The target is an ACT domain-containing protein from Thermoflavifilum.

Target sequence: MKKDFSFIVYADNSFGILNRMINAFNRRRIRIRTLMASEDEQNPHTGSAGFILYTTEDMMRKVKPQIEKFIEVDHTHYEEGTTAFYQYLQQLSVEK

Starting nanobody binder, numbered sequentially: EVQLVESGGGLVQPGGSLRLSCTTSTSDFDKYAMGWYRQAPGKQRELVASITRKGIARYADSMKGRFTISRDNARNTVFLEMNNLTTEDTAVYYCNARLYLKYGGLENYWGQGTQVTVSS

Predicted structure:
């Protein structure tokens, strides 16, 4: 059964990392409903991205470790639903 | 919960070198991204260098080639080697640790700072 998942990534803001993550989702036919990416205002070498992905739990269990194998990716978190994505957006708005 | 203690600051002549150390109170040091920031009087705090959990080191453009960040996970310590110092490097230097929480949050911890003064 496909569901919405929030997927939050913290990574080194190297050129190409966002594209490689999107490619990983596309190759697994994971639908991206929403995407927000931002660099850290205090350290522009660090960035984050939040996704709403539409897929199965089994697929999330496979793709999370795939994304974490990228040297640039520091930490990921996912959970069912959209709540964590909107919490991520809220945290971005207080980073000033 | 995480305490950061900086050391190694002091007075140095222009062209000199210093090595800053920051020791953490946690046994999970390898789960932290680490960084050095500085604040000169009347200026905003600025990034000097950062190093990810996986060892990617990055530097502010003005520090390229003069400063080196490194980490020793066995000693729970991050270092900043500073070479060819100028009076413009005079500032309080702060250690920063970033913890990624299990549920997707991010916490920052800061040390008290160590003074670096570059003066004839």
């Amino acid at each position: 059964m496909k569901k919405d998942f929030s997927f939050i990534v913290y990574a080194d803001n190297s050129f190409g990392i966002l594209n490689r993550m999107i490619n990983a989702f596309n190759r697994r036919r994971i639908r991206i409903r929403t995407l927000m990416a931002s660099e850290d205002e205090q350290n522009p070498h660090t960035g984050s991205a939040g996704f709403i992905l539409y897929t199965t739990e089994d697929m999330m269990r496979k793709v999370k470790p795939q994304i974490e194998k990228f040297i640039e990716v520091d930490h990921t978190h996912y959970e069912e639903g959209t709540t964590a994505f909107y919490q991520y957006l809220q945290q971005l708005s207080v980073e000033k | 919960e995480v305490q950061l203690v900086e050391s190694g600051g002091g007075l140095v002549q222009p062209g000199g070198s210093l090595r800053l150390s920051c020791t953490t109170s946690t046994s999970d040091f390898d789960k932290y991204a680490m960084g050095w920031y500085r604040q000169a009087p009347g200026k905003q705090r600025e990034l000097v260098a950062s190093i990810t959990r996986k060892g990617i080191a990055r530097y502010a453009d003005s520090m390229k080639g003069r400063f080196t960040i490194s980490r020793d996970n066995a000693r729970n310590t991050v270092f900043l080697e500073m070479n060819n110092l100028t009076t413009e490097d005079t500032a309080v230097y702060y250690c920063n640790a970033r913890l990624y929480l299990k549920y997707g949050g991010l916490e920052n911890y800061w040390g008290q700072g160590t003074q670096v003064t570059v003066s004839s």

All structures and outcomes described here are computed predictions, and none has been measured.

Trial 1 introduces Y59K/Y103D into the starting binder, which is the initial template (the best design so far). The variant is predicted to engage the target far less strongly than the template does. In the template, the backbone of CDR2 residue Y59 hydrogen-bonds to target H45, while Y103 in CDR3 grazes target H77. The variant cannot be placed reliably on the target, and the loss cannot be assigned to either mutation alone. Neither is kept.

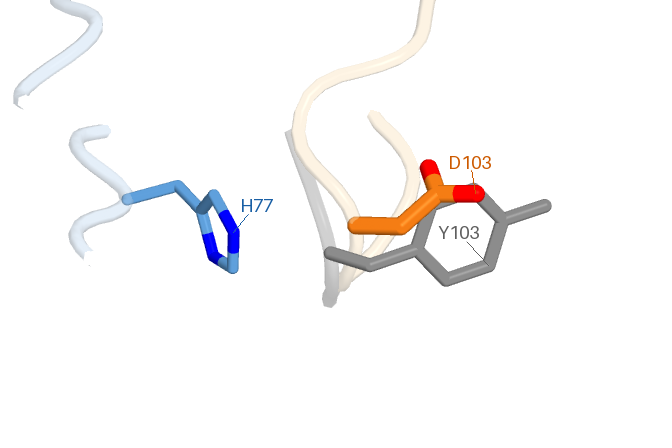
Y103D near target H77, with the old side chain in gray, the new one in orange and the target in blue. Dashes in these pictures mark polar contacts in a single prediction; the description keeps to bonds found in a majority of the models.

Trial 2 makes G104N, and predicted affinity goes up. The backbone of this CDR3 glycine hydrogen-bonds to target Y10, whereas the asparagine makes only marginal contact with target Q91, on a helix. These contacts do not explain the gain, although replacing a flexible glycine may favor a different loop shape. G104N enters the template.

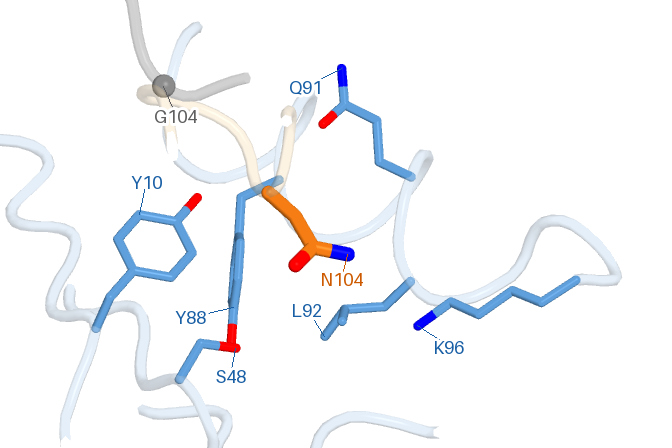
G104N with target Y10, S48, Y88, Q91, L92 and K96, the old binder superposed on the new pose.

Trial 3 tests S50N, which would seem to leave affinity for the target far lower. Both serine and asparagine at this CDR2 position hydrogen-bond to N43 in a target loop, so the contacts offer no clear cause. The larger amide may fit poorly in a space suited to a hydroxyl. The template retains S50.

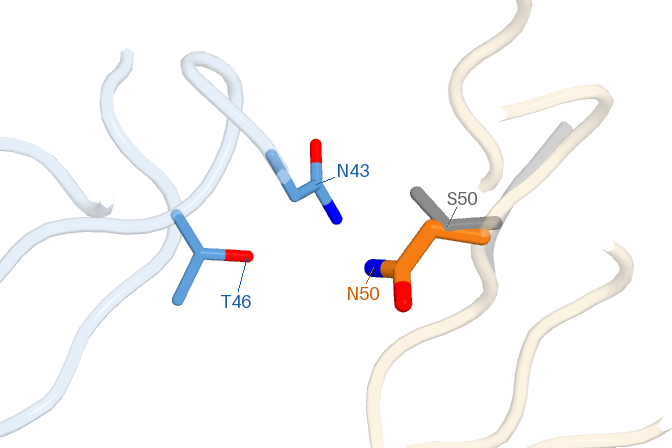
S50N beside target N43 and T46.

Trial 4 combines S50N/G105S. Versus the template, this variant is probably much the weaker binder. Binder position 50 loses its hydrogen bond and only brushes target N43 and T46. In CDR3, G105 lightly contacts target Y10 and Q91, and serine keeps only the latter contact. Since S50N is already unfavorable alone, it may account for the result, leaving the effect of G105S unresolved. Both are dropped.

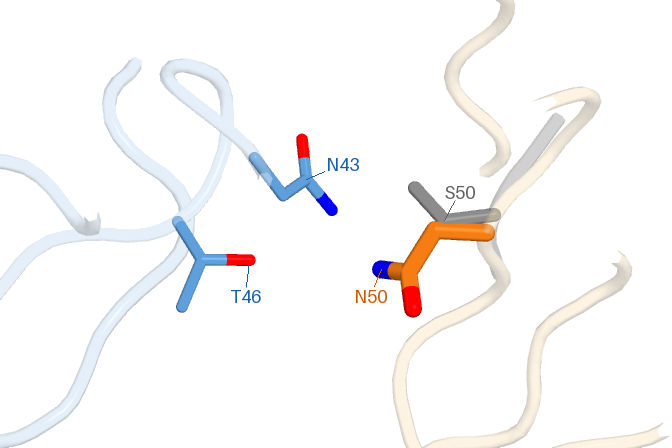
S50N in the double variant, with target N43 and T46.

In trial 5, the I56L variant is modelled to engage the target less strongly than the template does. I56 in CDR2 rests against target D12, I71 and E72. Leucine preserves the contacts with the acidic residues but loses the nonpolar partner, I71. As the two side chains are isomers, the position of the branch appears to matter here. I56 stays.

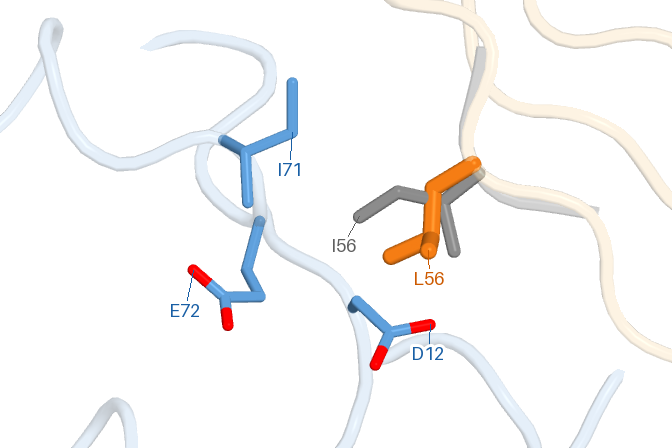
I56L with target D12, I71 and E72.

Trial 6 makes R98Q, and predicted affinity falls sharply. R98 in CDR3 forms a salt bridge with target D40 and lies against target Q42. Glutamine is shorter and uncharged, so it cannot reproduce the ion pair. That is a plausible cause, although the variant yields no dependable binding geometry to inspect. The mutation is rejected.

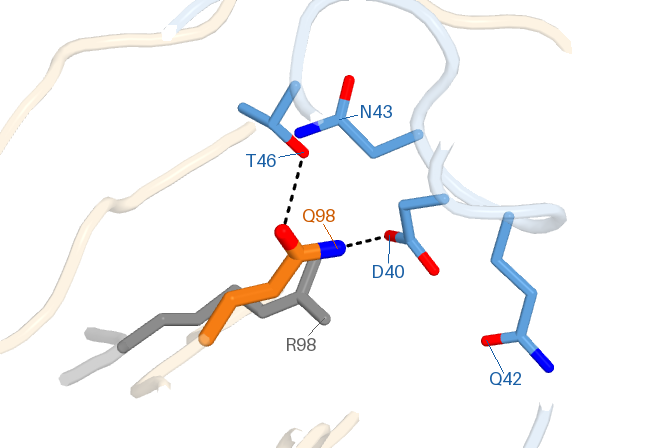
R98Q among target D40, Q42, N43 and T46.

Trial 7 tests L101Y, which appears to leave computed affinity higher. L101 in CDR3 makes a backbone hydrogen bond to target Y10, while the tyrosine only skims target H75. No strong new contact accounts for the improvement, which could instead reflect how the loop is arranged. The template now carries L101Y/G104N.

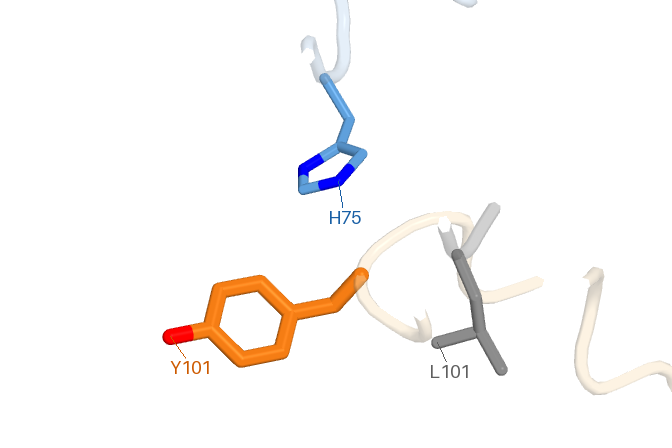
L101Y near target H75, the old binder superposed on the new pose.

Trial 8 changes the same position with Y101R. Against the template, the variant is probably the weaker binder. The tyrosine's slight contact with target H75 gives way to similarly slight arginine contacts with target Y10 and H75. Elsewhere, binder framework residue W110 loses its packing against target Q42, suggesting that the cost may be indirect. Y101 is retained.

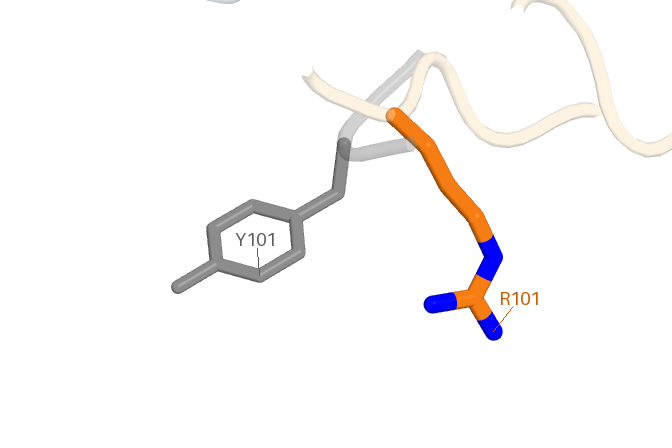
Y101R, the old binder superposed on the new pose, with no target residue near enough to be drawn.

In trial 9, the T52F variant is expected to bind far less strongly than the template. T52 in CDR2 has only a glancing contact with target D12, yet phenylalanine leaves no credible model of the complex. A likely reading is that the ring is too bulky for this site and disturbs neighboring CDR2 contacts. A residue that contributes little directly may still need to be small. T52 stays.

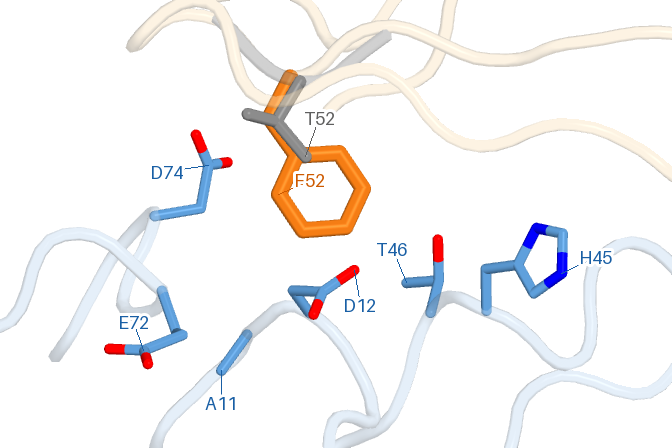
T52F with target A11, D12, H45, T46, E72 and D74.

Trial 10 makes I56N, and predicted affinity goes down steeply. Where isoleucine fits against target D12, I71 and E72, the asparagine variant has no well-defined placement. Together with I56L, this suggests that the site depends on both shape and nonpolar surface: rearranging the hydrocarbon is costly, and replacing it with a polar amide is more so. The template is unchanged.

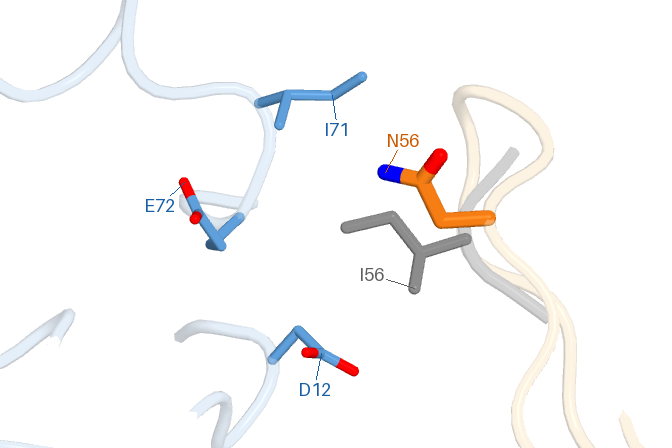
I56N with target D12, I71 and E72, the variant overlaid on the earlier design's pose.

Trial 11 tests K54F, which would seem to leave affinity much lower. K54 in CDR2 hydrogen-bonds to the backbone of target E68, F70 and V73 and leans on target I71. A lysine ammonium group is well suited to a cluster of backbone carbonyls, whereas a phenyl ring cannot donate such bonds. This may be why the variant's position on the target is uncertain. K54 is kept.

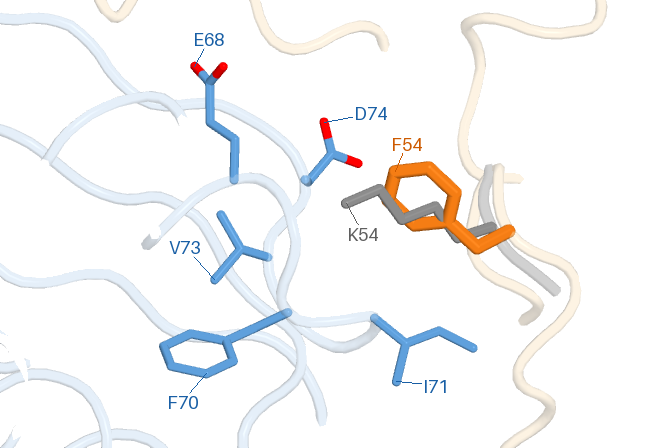
K54F with target E68, F70, I71, V73 and D74, the variant overlaid on the earlier design's pose.

Trial 12 introduces R58K. Versus the template, the variant is probably a far weaker binder. R58 in CDR2 forms a salt bridge with target D12, hydrogen-bonds to target S14 and lies against target H45. Lysine preserves the charge, but no reliable complex emerges. Charge alone therefore seems insufficient, and the reach and flat, multiply donating guanidinium of arginine may be required. R58 remains.

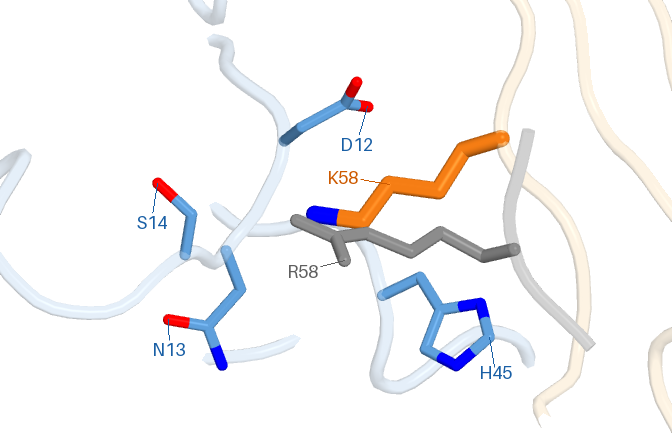
R58K beside target D12, N13, S14 and H45.

In trial 13, the Y59P variant is predicted to engage the target much less strongly than the template does. The backbone hydrogen bond to target H45 is reduced to a faint contact. Target Q42 also loses its hydrogen bonds with binder Y37 and N96 and its packing with binder R98. Proline lacks an amide hydrogen and restricts the backbone, so it may distort this end of CDR2 and shift the wider interface. It is not adopted.

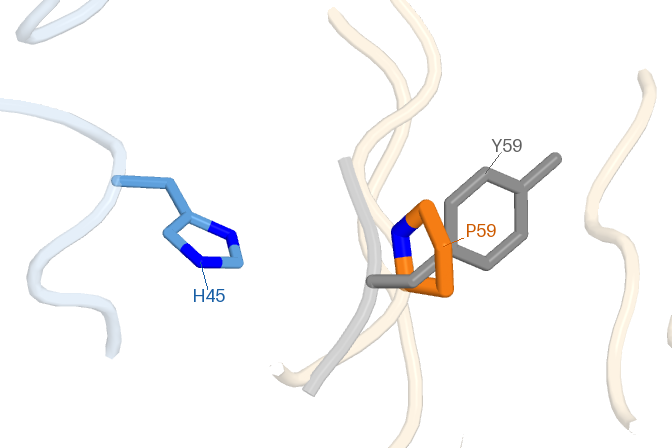
Y59P next to target H45.

Trial 14 combines R53H/R58L, and predicted affinity drops greatly. In the template, R53 packs against target D74, forms a salt bridge with it and hydrogen-bonds to its backbone, while R58 engages target D12, S14 and H45. The variant gives no trustworthy bound structure. Leucine and a mostly neutral histidine are presumably poor partners for these aspartates, but their separate effects are unknown. Both arginines stay.

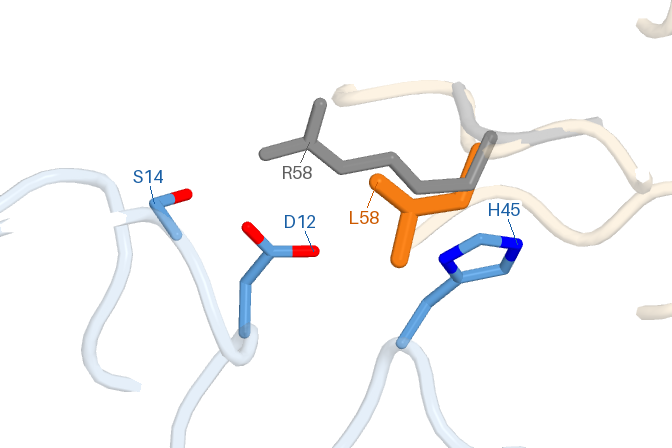
R58L with target D12, S14 and H45, the variant overlaid on the earlier design's pose.

Trial 15 tests Y100F/L106R, which appears to leave modelled affinity higher. Both positions lie in CDR3. F100 keeps the tyrosine's packing against target Y10 and T46 but gives up the packing and backbone hydrogen bond with target H75. Whereas L106 scarcely reaches target Q91, R106 lies along target Y10 and E95 and forms salt bridges with target D40 and E95. The new ion pairs offer a plausible explanation, but neither mutation is tested alone, so the gain belongs to the pair. Both enter the template.

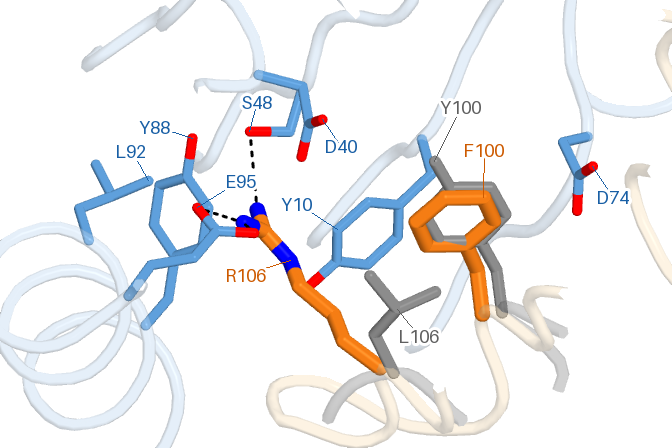
Y100F/L106R with target Y10, D40, S48, D74, Y88, L92 and E95.

Trial 16 makes K102G. Compared with the template, the variant is probably about as good a binder. K102 in CDR3 has only peripheral contacts with target Y10, H75 and H77, and glycine makes a backbone hydrogen bond to target H75. The lysine side chain may contribute little, or the new bond may offset its removal. The template keeps K102.

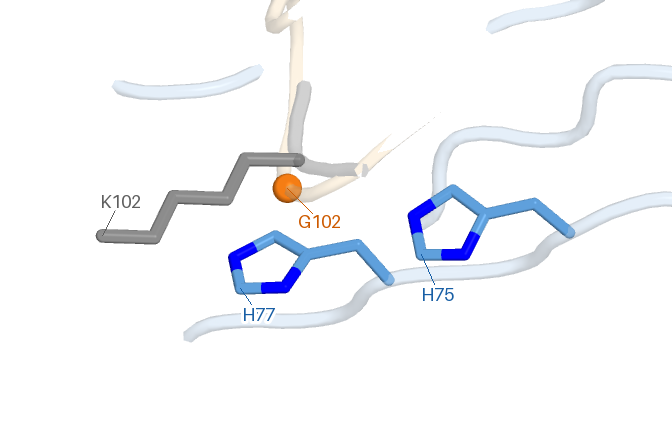
K102G near target H75 and H77.

In trial 17, the A33S variant is computed to engage the target about as strongly as the template does. At this CDR1 position, a light contact with target D74 becomes a hydrogen bond, while binder Y103 loses its packing against target H77. The changes may cancel, or the bond may merely repay the cost of removing water from the hydroxyl. A33S is not carried forward.

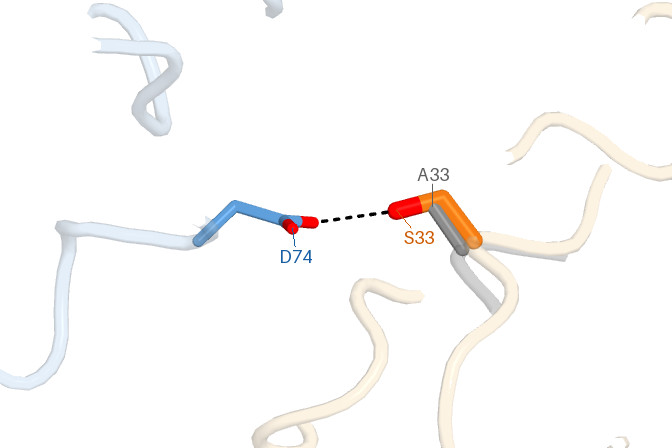
A33S beside target D74.

Trial 18 introduces R58P, and predicted affinity goes down by a wide margin. Proline cannot supply the arginine's interactions with target D12, S14 and H45, and the variant's binding mode is unresolved. Backbone strain may contribute, but the similar result with lysine suggests that losing arginine is damaging enough. The template is unchanged.

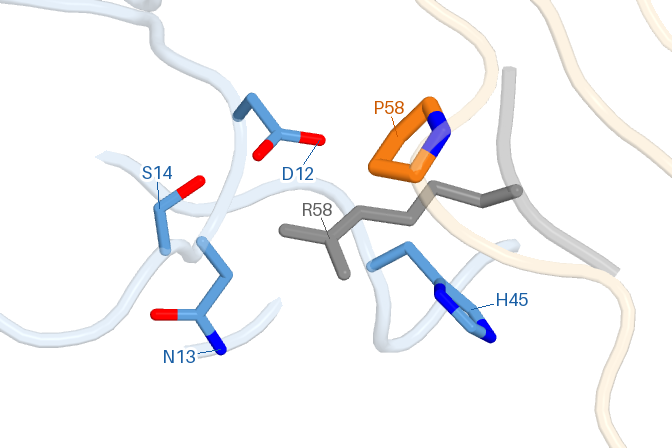
R58P with target D12, N13, S14 and H45, the variant overlaid on the earlier design's pose.

Trial 19 tests Y101Q, which would seem to leave affinity roughly where it is. Tyrosine grazes target H75, and glutamine grazes target Y10 and H75. Binder N104 gains a backbone hydrogen bond to target Y10, while binder Y103 no longer packs against target H77. An aromatic ring thus appears unnecessary at position 101, whose influence may pass through the surrounding loop. Y101 is retained.

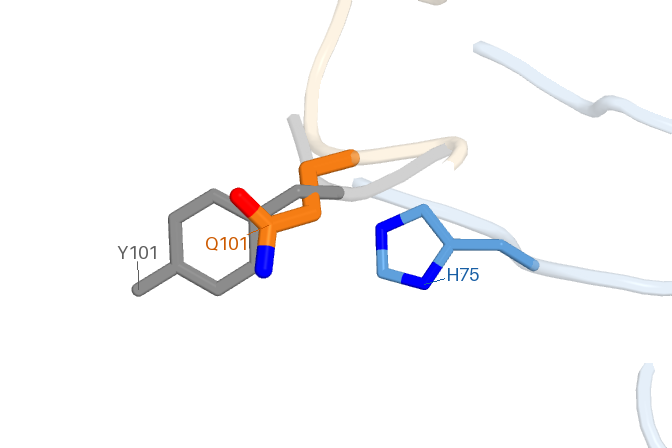
Y101Q near target H75.

The best design overall is the template from trial 15, which carries Y100F/L101Y/G104N/L106R. It is predicted to bind far better than the starting nanobody, and its interface is modelled with confidence.

Final sequence: EVQLVESGGGLVQPGGSLRLSCTTSTSDFDKYAMGWYRQAPGKQRELVASITRKGIARYADSMKGRFTISRDNARNTVFLEMNNLTTEDTAVYYCNARLFYKYNGRENYWGQGTQVTVSS

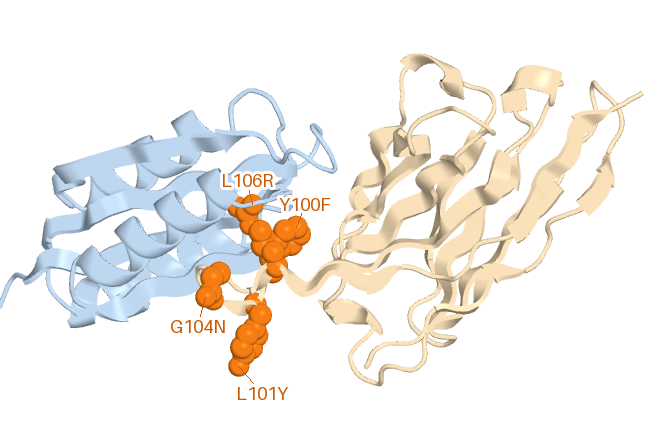
The whole final complex, with the target in pale blue, the binder in pale orange and the side chains of Y100F/L101Y/G104N/L106R as orange spheres.

Against this target, the predictions favor a basic, closely fitted CDR2. It presents arginines at 53 and 58 to target D74 and D12, respectively, a lysine at 54 to the backbone of target E68, F70 and V73, and an isoleucine at 56 to target D12, I71 and E72. Small side chains are preferred at binder positions 50 and 52. Target N43 is held by binder L47 and S50, while target Q42 hydrogen-bonds with binder Y37, N96 and N108 and packs against binder W110.

In CDR3, the predictions favor arginine at 98 for target D40 and, as a pair, phenylalanine at 100 against target Y10 and T46 with arginine at 106 bridging target D40 and E95. Binder Y103 lies against target I8, H77, A84 and Q87, hydrogen-bonding to the last. Asparagine is preferred to glycine at binder position 104, and tyrosine or glutamine to leucine or arginine at 101, although direct contacts explain neither preference.

The binder changes to avoid, on these predictions, are replacing R58 even with lysine, exchanging K54 or R98 for uncharged residues, enlarging S50 or T52, altering the shape or polarity of I56, and placing proline at 59. An added hydrogen bond, as at binder position 33 or 102, does not by itself ensure higher predicted affinity.